The starting design is a 124-residue nanobody with no reliably predicted position on its target, the 30S ribosomal protein S6 of Treponema pectinovorum. All structures and outcomes here come from computation, not from measured binding.

Target sequence: MRKYELMTIFPIEEDKFKTASDAVRAVLAKFGATVDKEESYGDRDLTYVINKNKRGRFLLLTVSANPAKISEIETQLKLTNNLLKWLFVKIEDEKNN

Starting nanobody: QVQLQESGGGLVQAGGSLKLSCTASGLTLENDAMGWFRQIARKKREFVASIIFLGLIKNYLDSVKGRFIISRDDAKNTLYLQMNSLKPEDTAVYYCAAKRGLRLRPDSDDFSYWGQGTQVTVSS

Predicted starting complex, target first:
């Protein structure tokens, strides 16, 4: 299990945000990943329009996941409705700091 | 190995403009966080601006907001700081900085990689 940061962007409408963020968590759980921390980066204007959204809700998740499963998780995230954009970044183990 | 190289500093009159550049190697800008800090004399390096997440999140020190613009060119692996409406209090050594990951704090202790700095001097 390795630690990752997963930045996600959702629509700012509350029903769309809740449905899509719950779907992201379900995808993570399906592949044995856990959300260790969640940080809101708020609602922000987008540099370009994504799926008719001029603004987005940014949510940073700290995730523990099996590196062998990341590709499968990403495949499912591509299919997730109202997930406007996402990016996984591997981070160092906290004890190395 | 990570290397950062700043350029574009110099002497400018108040109200003028400068554009700083930082060329990075050993980093991929789209996956890592970068920013600009500045240092006056022996004081702690002060956060100026940062950019993360494919350029979608930009942050600024309140006193430079509206005057400074952070941007990047991923093809050249280069970070920029456009500095407009410069004031004498903007005089400092400007440093390019980077860290791995997307979490950002406006604190120099959070950044692992640093350039050598470029002097900006704003005369009245």

Residues are numbered sequentially along each chain, not by an antibody scheme. Every swap is in the binder, and each trial is compared with the parent, the best design so far.

## Trial 1

Following p.Asn31His/p.Asn59Arg, how does the binder compare with the parent? It is predicted to bind comparably. With these CDR1 and CDR2 swaps it still has no settled pose, and neither is kept.

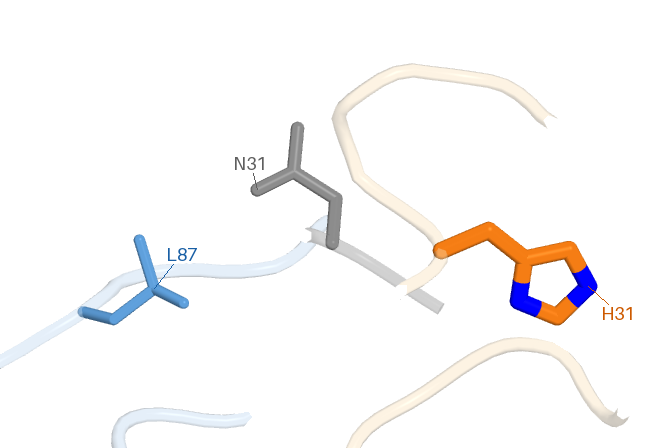
The p.Asn31His swap near target Leu87, with the old side chain gray, the new one orange and the target blue. Each close-up shows one of several predicted models, with close polar atoms joined by dashes; the text follows the consensus of the predictions, so the two can differ.

## Trial 2

Would you agree that p.Gly55Thr/p.Arg103Lys makes a better binder? The prediction disagrees: it binds worse. Threonine restricts the CDR2 backbone, and lysine offers CDR3 fewer hydrogen-bond donors, but without a reliable pose the cause stays open.

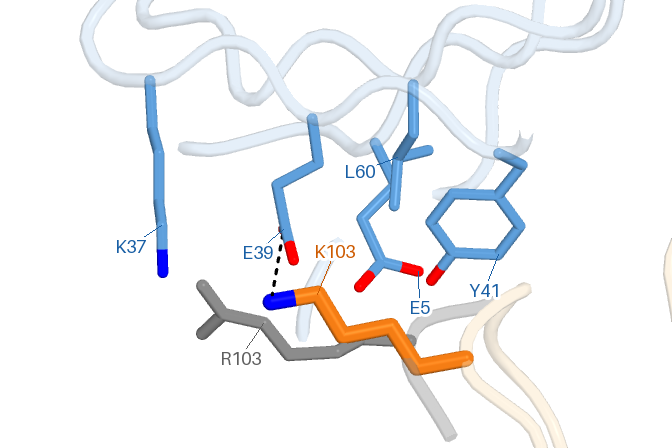
The p.Arg103Lys swap near target Glu5, Lys37 and Glu39.

## Trial 3

Does binding drop with p.Glu30Asp? No, predicted binding holds steady. The shorter CDR1 acid makes no consistent target contact, and the parent stays.

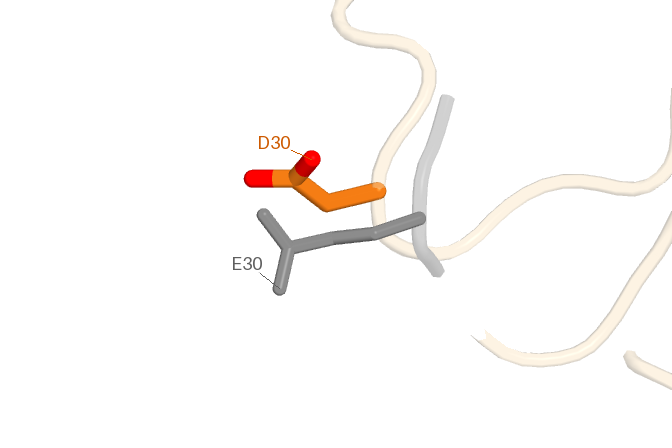
The p.Glu30Asp swap, with no target residue close enough to draw.

## Trial 4

Does p.Leu102Val enhance binding? No, predicted binding is essentially unaltered. A smaller hydrophobic side chain in CDR3 leaves the placement uncertain, and leucine stays.

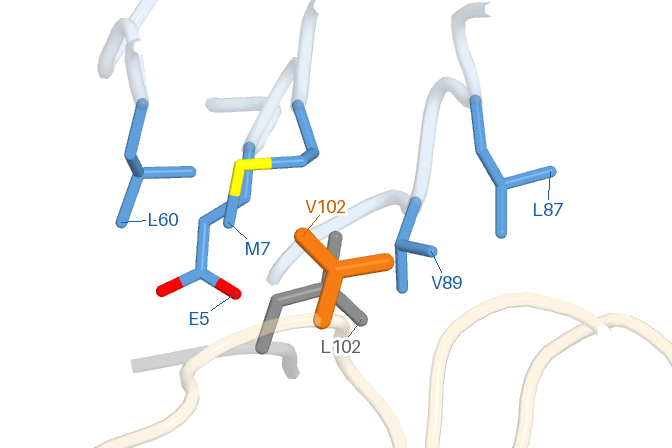
The p.Leu102Val swap near target Met7, Leu87 and Val89.

## Trial 5

Does p.Phe53Ile/p.Gly55Leu/p.Leu104Phe make a weaker binder? No, computed binding is about the same. Redistributing hydrophobic bulk across CDR2 and CDR3 gives no dependable pose, so the starting design remains the parent.

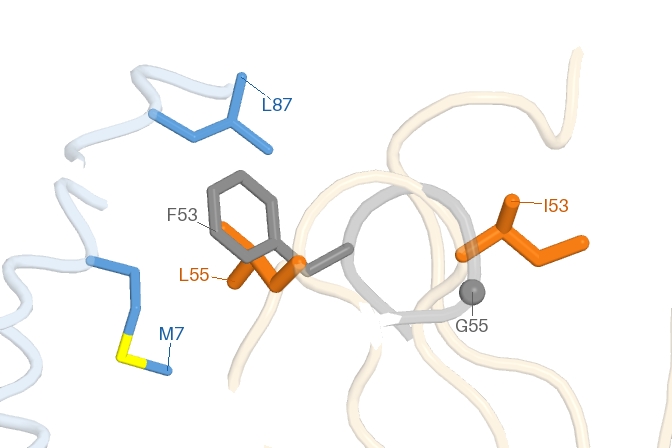
The p.Phe53Ile/p.Gly55Leu swaps near target Met7 and Leu87, with the old binder overlaid on the new pose.

## Trial 6

After p.Gly101Ala, how does the binder compare with the parent? It is predicted to bind better and becomes the new parent. A pose now emerges, in which Ala101 of CDR3 only grazes target Glu5. So light a contact explains little; the methyl group may instead limit the shapes the loop can take.

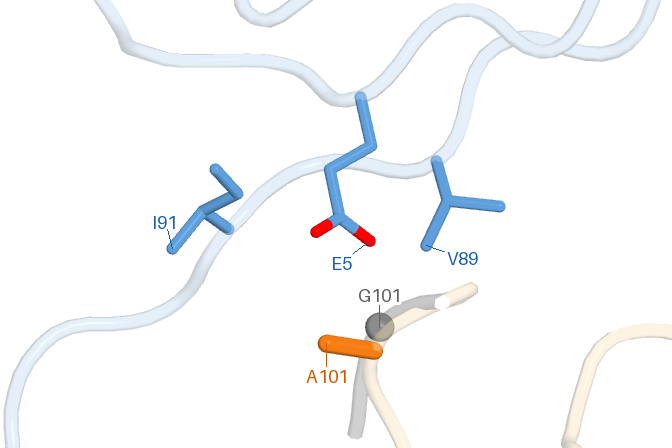
The p.Gly101Ala swap near target Glu5, Val89 and Ile91.

## Trial 7

Is it fair to claim that p.Asn31Tyr/p.Leu56Phe beats the parent? No, it is predicted to bind worse. The parent's Asn31 brushes target Leu87 and Val89. Its Leu56, in CDR2, rests against target Tyr48, Ile50 and Lys85 and hydrogen-bonds through its backbone to target Thr47. With both aromatic replacements the pose becomes uncertain, and the pair is discarded.

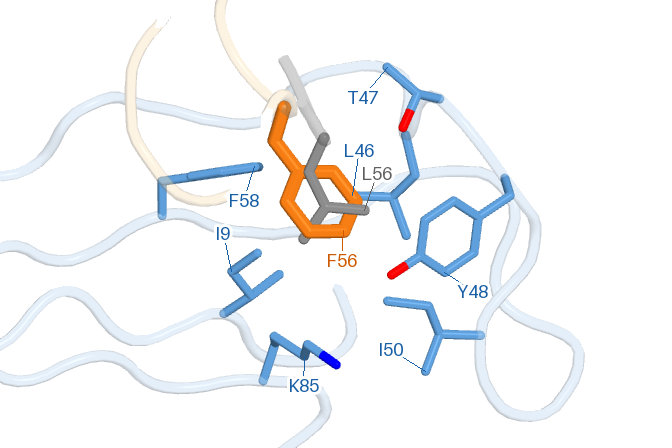
The p.Leu56Phe swap near target Thr47, Tyr48, Ile50 and Lys85.

## Trial 8

Judge p.Asn31Tyr alone: does binding drop? No, it holds steady in the prediction, and the parent stays. Tyr31 gives up asparagine's light contacts with target Leu87 and Val89 at no evident cost. This suggests that the previous loss involves binder Phe56 in this parent, alone or together with Tyr31.

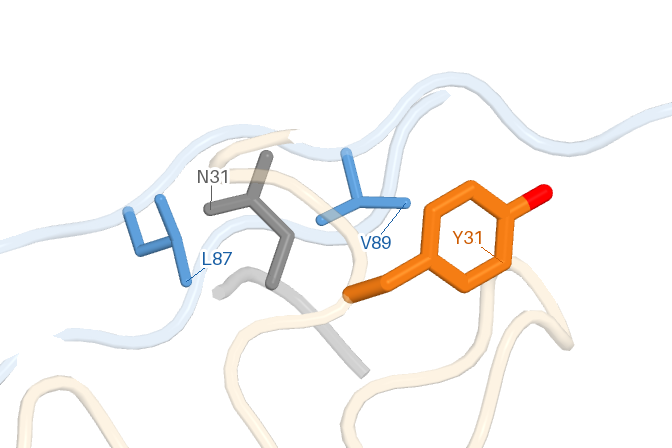
The p.Asn31Tyr swap near target Leu87 and Val89.

## Trial 9

Does p.Leu102Ile/p.Leu104Gly enhance binding? No, it reduces predicted binding. The parent's Leu102 lies against target Leu87 and Val89, with a backbone hydrogen bond to target Glu5, while its Leu104 covers target Met7. The variant has no clear pose. Branching nearer the backbone at 102 or losing the side chain at 104 could unseat CDR3 from these strands, but the trial cannot separate the two.

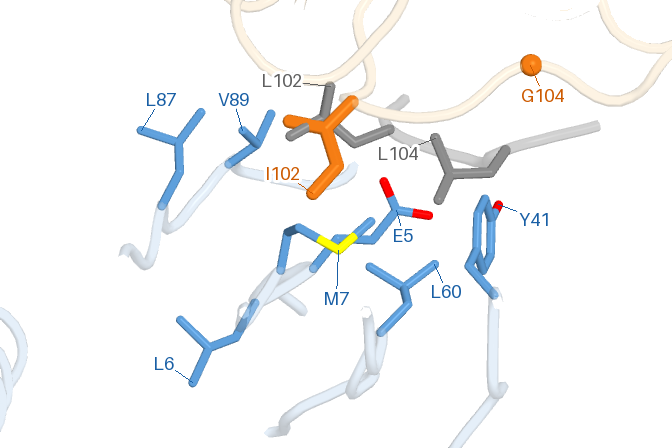
The p.Leu102Ile/p.Leu104Gly swaps near target Glu5, Met7, Leu87 and Val89.

## Trial 10

Does p.Leu102Phe weaken the binder? No, predicted binding is about unchanged. The ring meets target Glu92 in place of leucine's partners Glu5, Leu87 and Val89, and binder Phe53 leaves target Ile9 and Leu87. The contacts do not explain why this costs so little. Leucine stays.

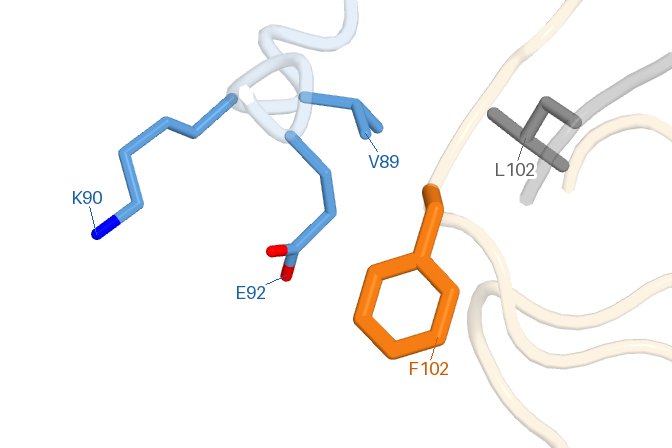
The p.Leu102Phe swap near target Val89, Lys90 and Glu92, with the old binder overlaid on the new pose.

## Trial 11

Following p.Asp32Tyr/p.Leu56Phe/p.Ala101Gly, how does the binder compare? It is predicted to bind far better, and all three swaps carry forward.

The pose shifts. Phe56 lacks leucine's backbone hydrogen bonds to target Thr47, but keeps target Tyr48, Ile50 and Lys85 and extends its packing to Ile9, Leu46, Thr47 and Phe58. The restored Gly101 skims target Val89 and Ile91 as well as Glu5, while binder position 32 has no stable contact before or after. Binder Arg100 gains a hydrogen bond to the backbone of target Lys90, and binder Lys58 leaves target Thr47.

A broad ring plausibly suits this largely hydrophobic patch. Yet the same swap is part of the loss in trial 7, so any benefit seems to depend on its surroundings, and no single swap earns the credit.

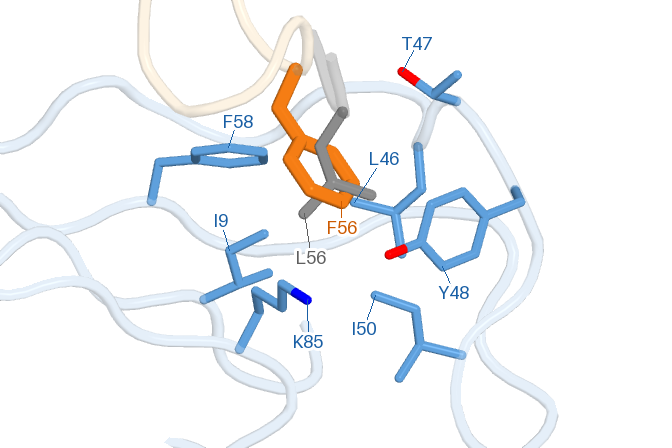
The p.Leu56Phe swap near target Ile9, Leu46, Tyr48, Ile50 and Phe58.

## Trial 12

Would you agree that p.Lys58Thr improves on the parent? The prediction puts them about equal, so lysine stays. This CDR2 lysine now has no lasting contact, and threonine only brushes target Arg44, so probably little is at stake.

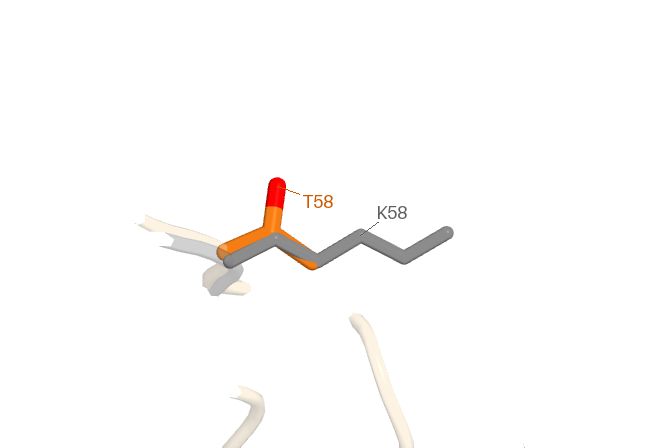
The p.Lys58Thr swap, with no target residue drawn.

## Trial 13

Does binding drop with p.Asn31Asp/p.Phe56Leu/p.Asp107Thr? Yes, predicted binding drops sharply. Leu56 retains target Tyr48, Phe58 and Lys85 but loses Ile9, Leu46, Thr47 and Ile50, and binder Phe53 comes off target Lys85. Asp31 merely grazes target Val89, where asparagine packs, and binder position 107 stays out of contact. An underfilled hydrophobic patch is a likely cause, although the other swaps may contribute.

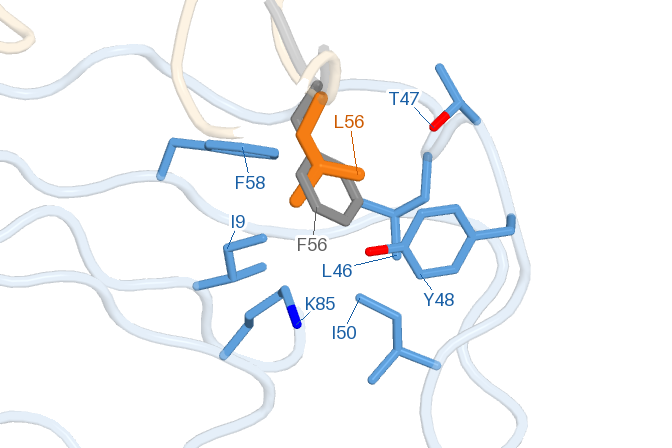
The p.Phe56Leu swap near target Ile9, Tyr48, Ile50 and Phe58.

## Trial 14

Does p.Glu30Arg/p.Phe111Tyr enhance binding? Yes, it enhances predicted binding, and both swaps are kept. Arg30, like the glutamate, lightly touches target Leu87 and Val89. Position 111 in CDR3 has no persistent contact either way, and binder Arg103 loses a backbone hydrogen bond to target Glu5. These contacts do not account for the gain.

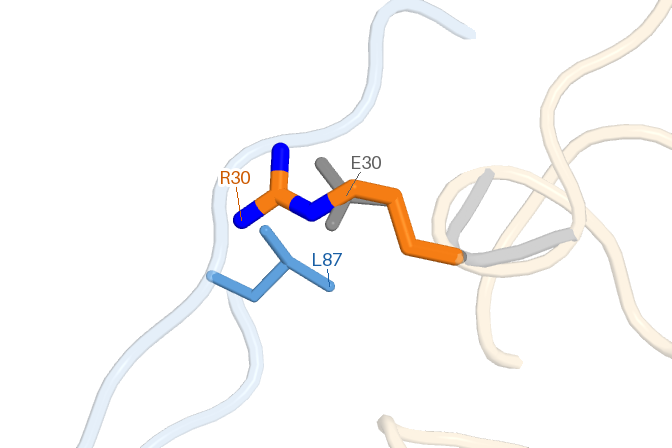
The p.Glu30Arg swap near target Leu87.

## Trial 15

Does p.Leu29Met/p.Asp107Lys make a weaker binder? No, modelled binding is much the same. Neither position, in CDR1 and CDR3 respectively, engages the target before or after, which may be why even a charge reversal passes unnoticed. The parent stays.

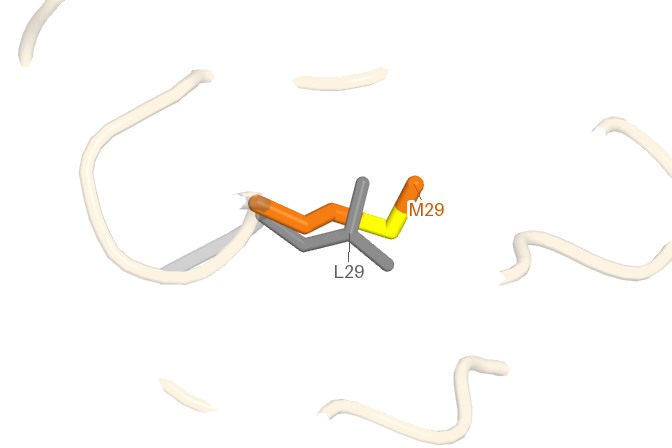
The p.Leu29Met swap, with no target residue close enough to draw.

## Trial 16

After p.Asn31Gly/p.Gly101Ser, how does the binder compare with the parent? It is predicted to bind worse. Asn31 brushes target Phe88 and Val89, whereas Gly31 reaches only Val89. Ser101 trades glycine's faint contacts with target Glu5, Val89 and Ile91 for a hydrogen bond to Glu5. Binder Arg30 also settles against target Leu87, and binder Lys99 forms a salt bridge with target Glu94.

The added contacts leave the loss unexplained. A looser CDR1 or the cost of burying a hydroxyl might outweigh them.

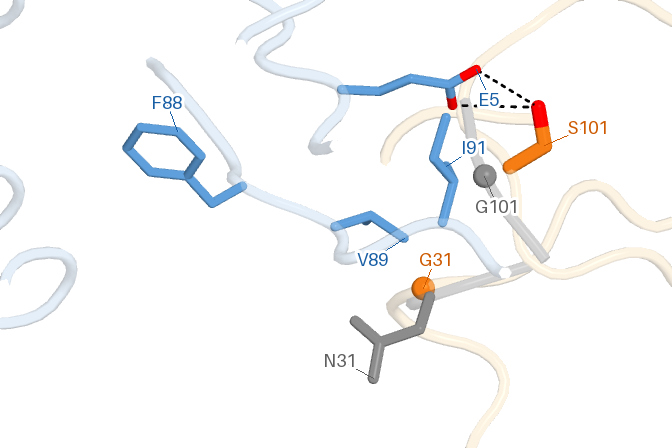
The p.Asn31Gly/p.Gly101Ser swaps near target Glu5, Phe88, Val89 and Ile91.

## Trial 17

Is it fair to call p.Asn31Tyr/p.Asp109Glu a better binder? No, it is predicted to be about equal and is not kept. Tyr31 packs against target Val89, which asparagine only skims, and binder Arg30 against target Leu87. Position 109 in CDR3 stays clear of the target. Extra CDR1 packing appears to add little.

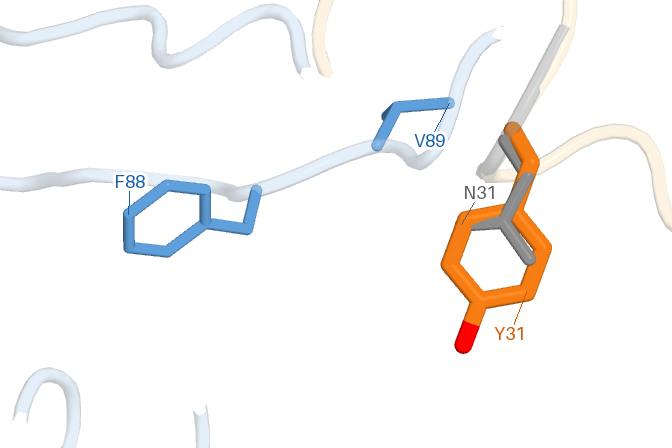
The p.Asn31Tyr swap near target Phe88 and Val89.

## What the target wants

The best design comes from trial 14 and carries p.Glu30Arg/p.Asp32Tyr/p.Leu56Phe/p.Phe111Tyr relative to the start. It is predicted to bind far better than the starting design, with a confidently modelled interface.

Final nanobody: QVQLQESGGGLVQAGGSLKLSCTASGLTLRNYAMGWFRQIARKKREFVASIIFLGFIKNYLDSVKGRFIISRDDAKNTLYLQMNSLKPEDTAVYYCAAKRGLRLRPDSDDYSYWGQGTQVTVSS

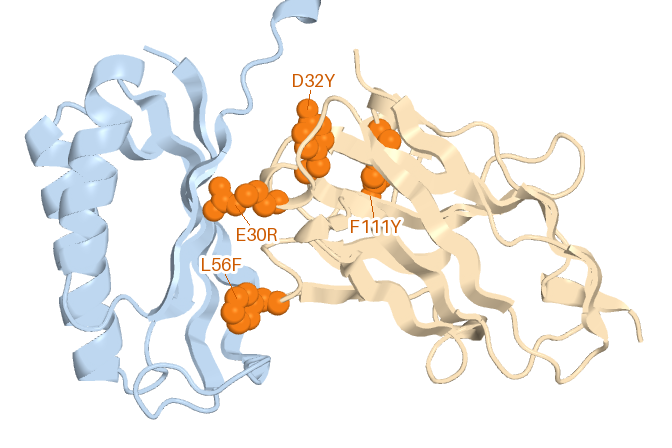
The final complex, with the target pale blue, the binder pale orange and side chains that differ from the start as orange spheres.

The predictions favor a hydrophobic CDR2 with aromatic rings at 53 and 56. Binder Phe56 spans the target's loop residues Leu46, Thr47, Tyr48 and Ile50 and its strand residues Ile9, Phe58 and Lys85. Binder Phe53 covers target Met7, Ile9, Phe58 and Lys85 through Leu87. Beside them, binder Leu54 meets target Leu87, and binder Ile57 meets target Tyr41, Arg44 and Phe58.

In CDR3, the favored design combines leucines with arginines. Leu102 lies on target Met7, Leu87 and Val89, and Leu104 on target Tyr41, with backbone hydrogen bonds to target Glu5 and Tyr41 respectively. Binder Arg100 hydrogen-bonds to the backbone of target Lys90. Binder Arg103 forms salt bridges with target Glu5 and Glu39, packs against Leu60 and hydrogen-bonds to Thr62, despite the target's positive Lys37 nearby. Most of these preferences rest on the modelled structure rather than on isolated swaps.

The predictions argue against shrinking binder Phe56 in this pose, stripping the side chain from 104, or placing lysine at 103 or serine at 101, though each loses only in combination with other swaps. They tolerate tyrosine at 31 and the swaps tried at 29, 58 and 109, without rewarding them.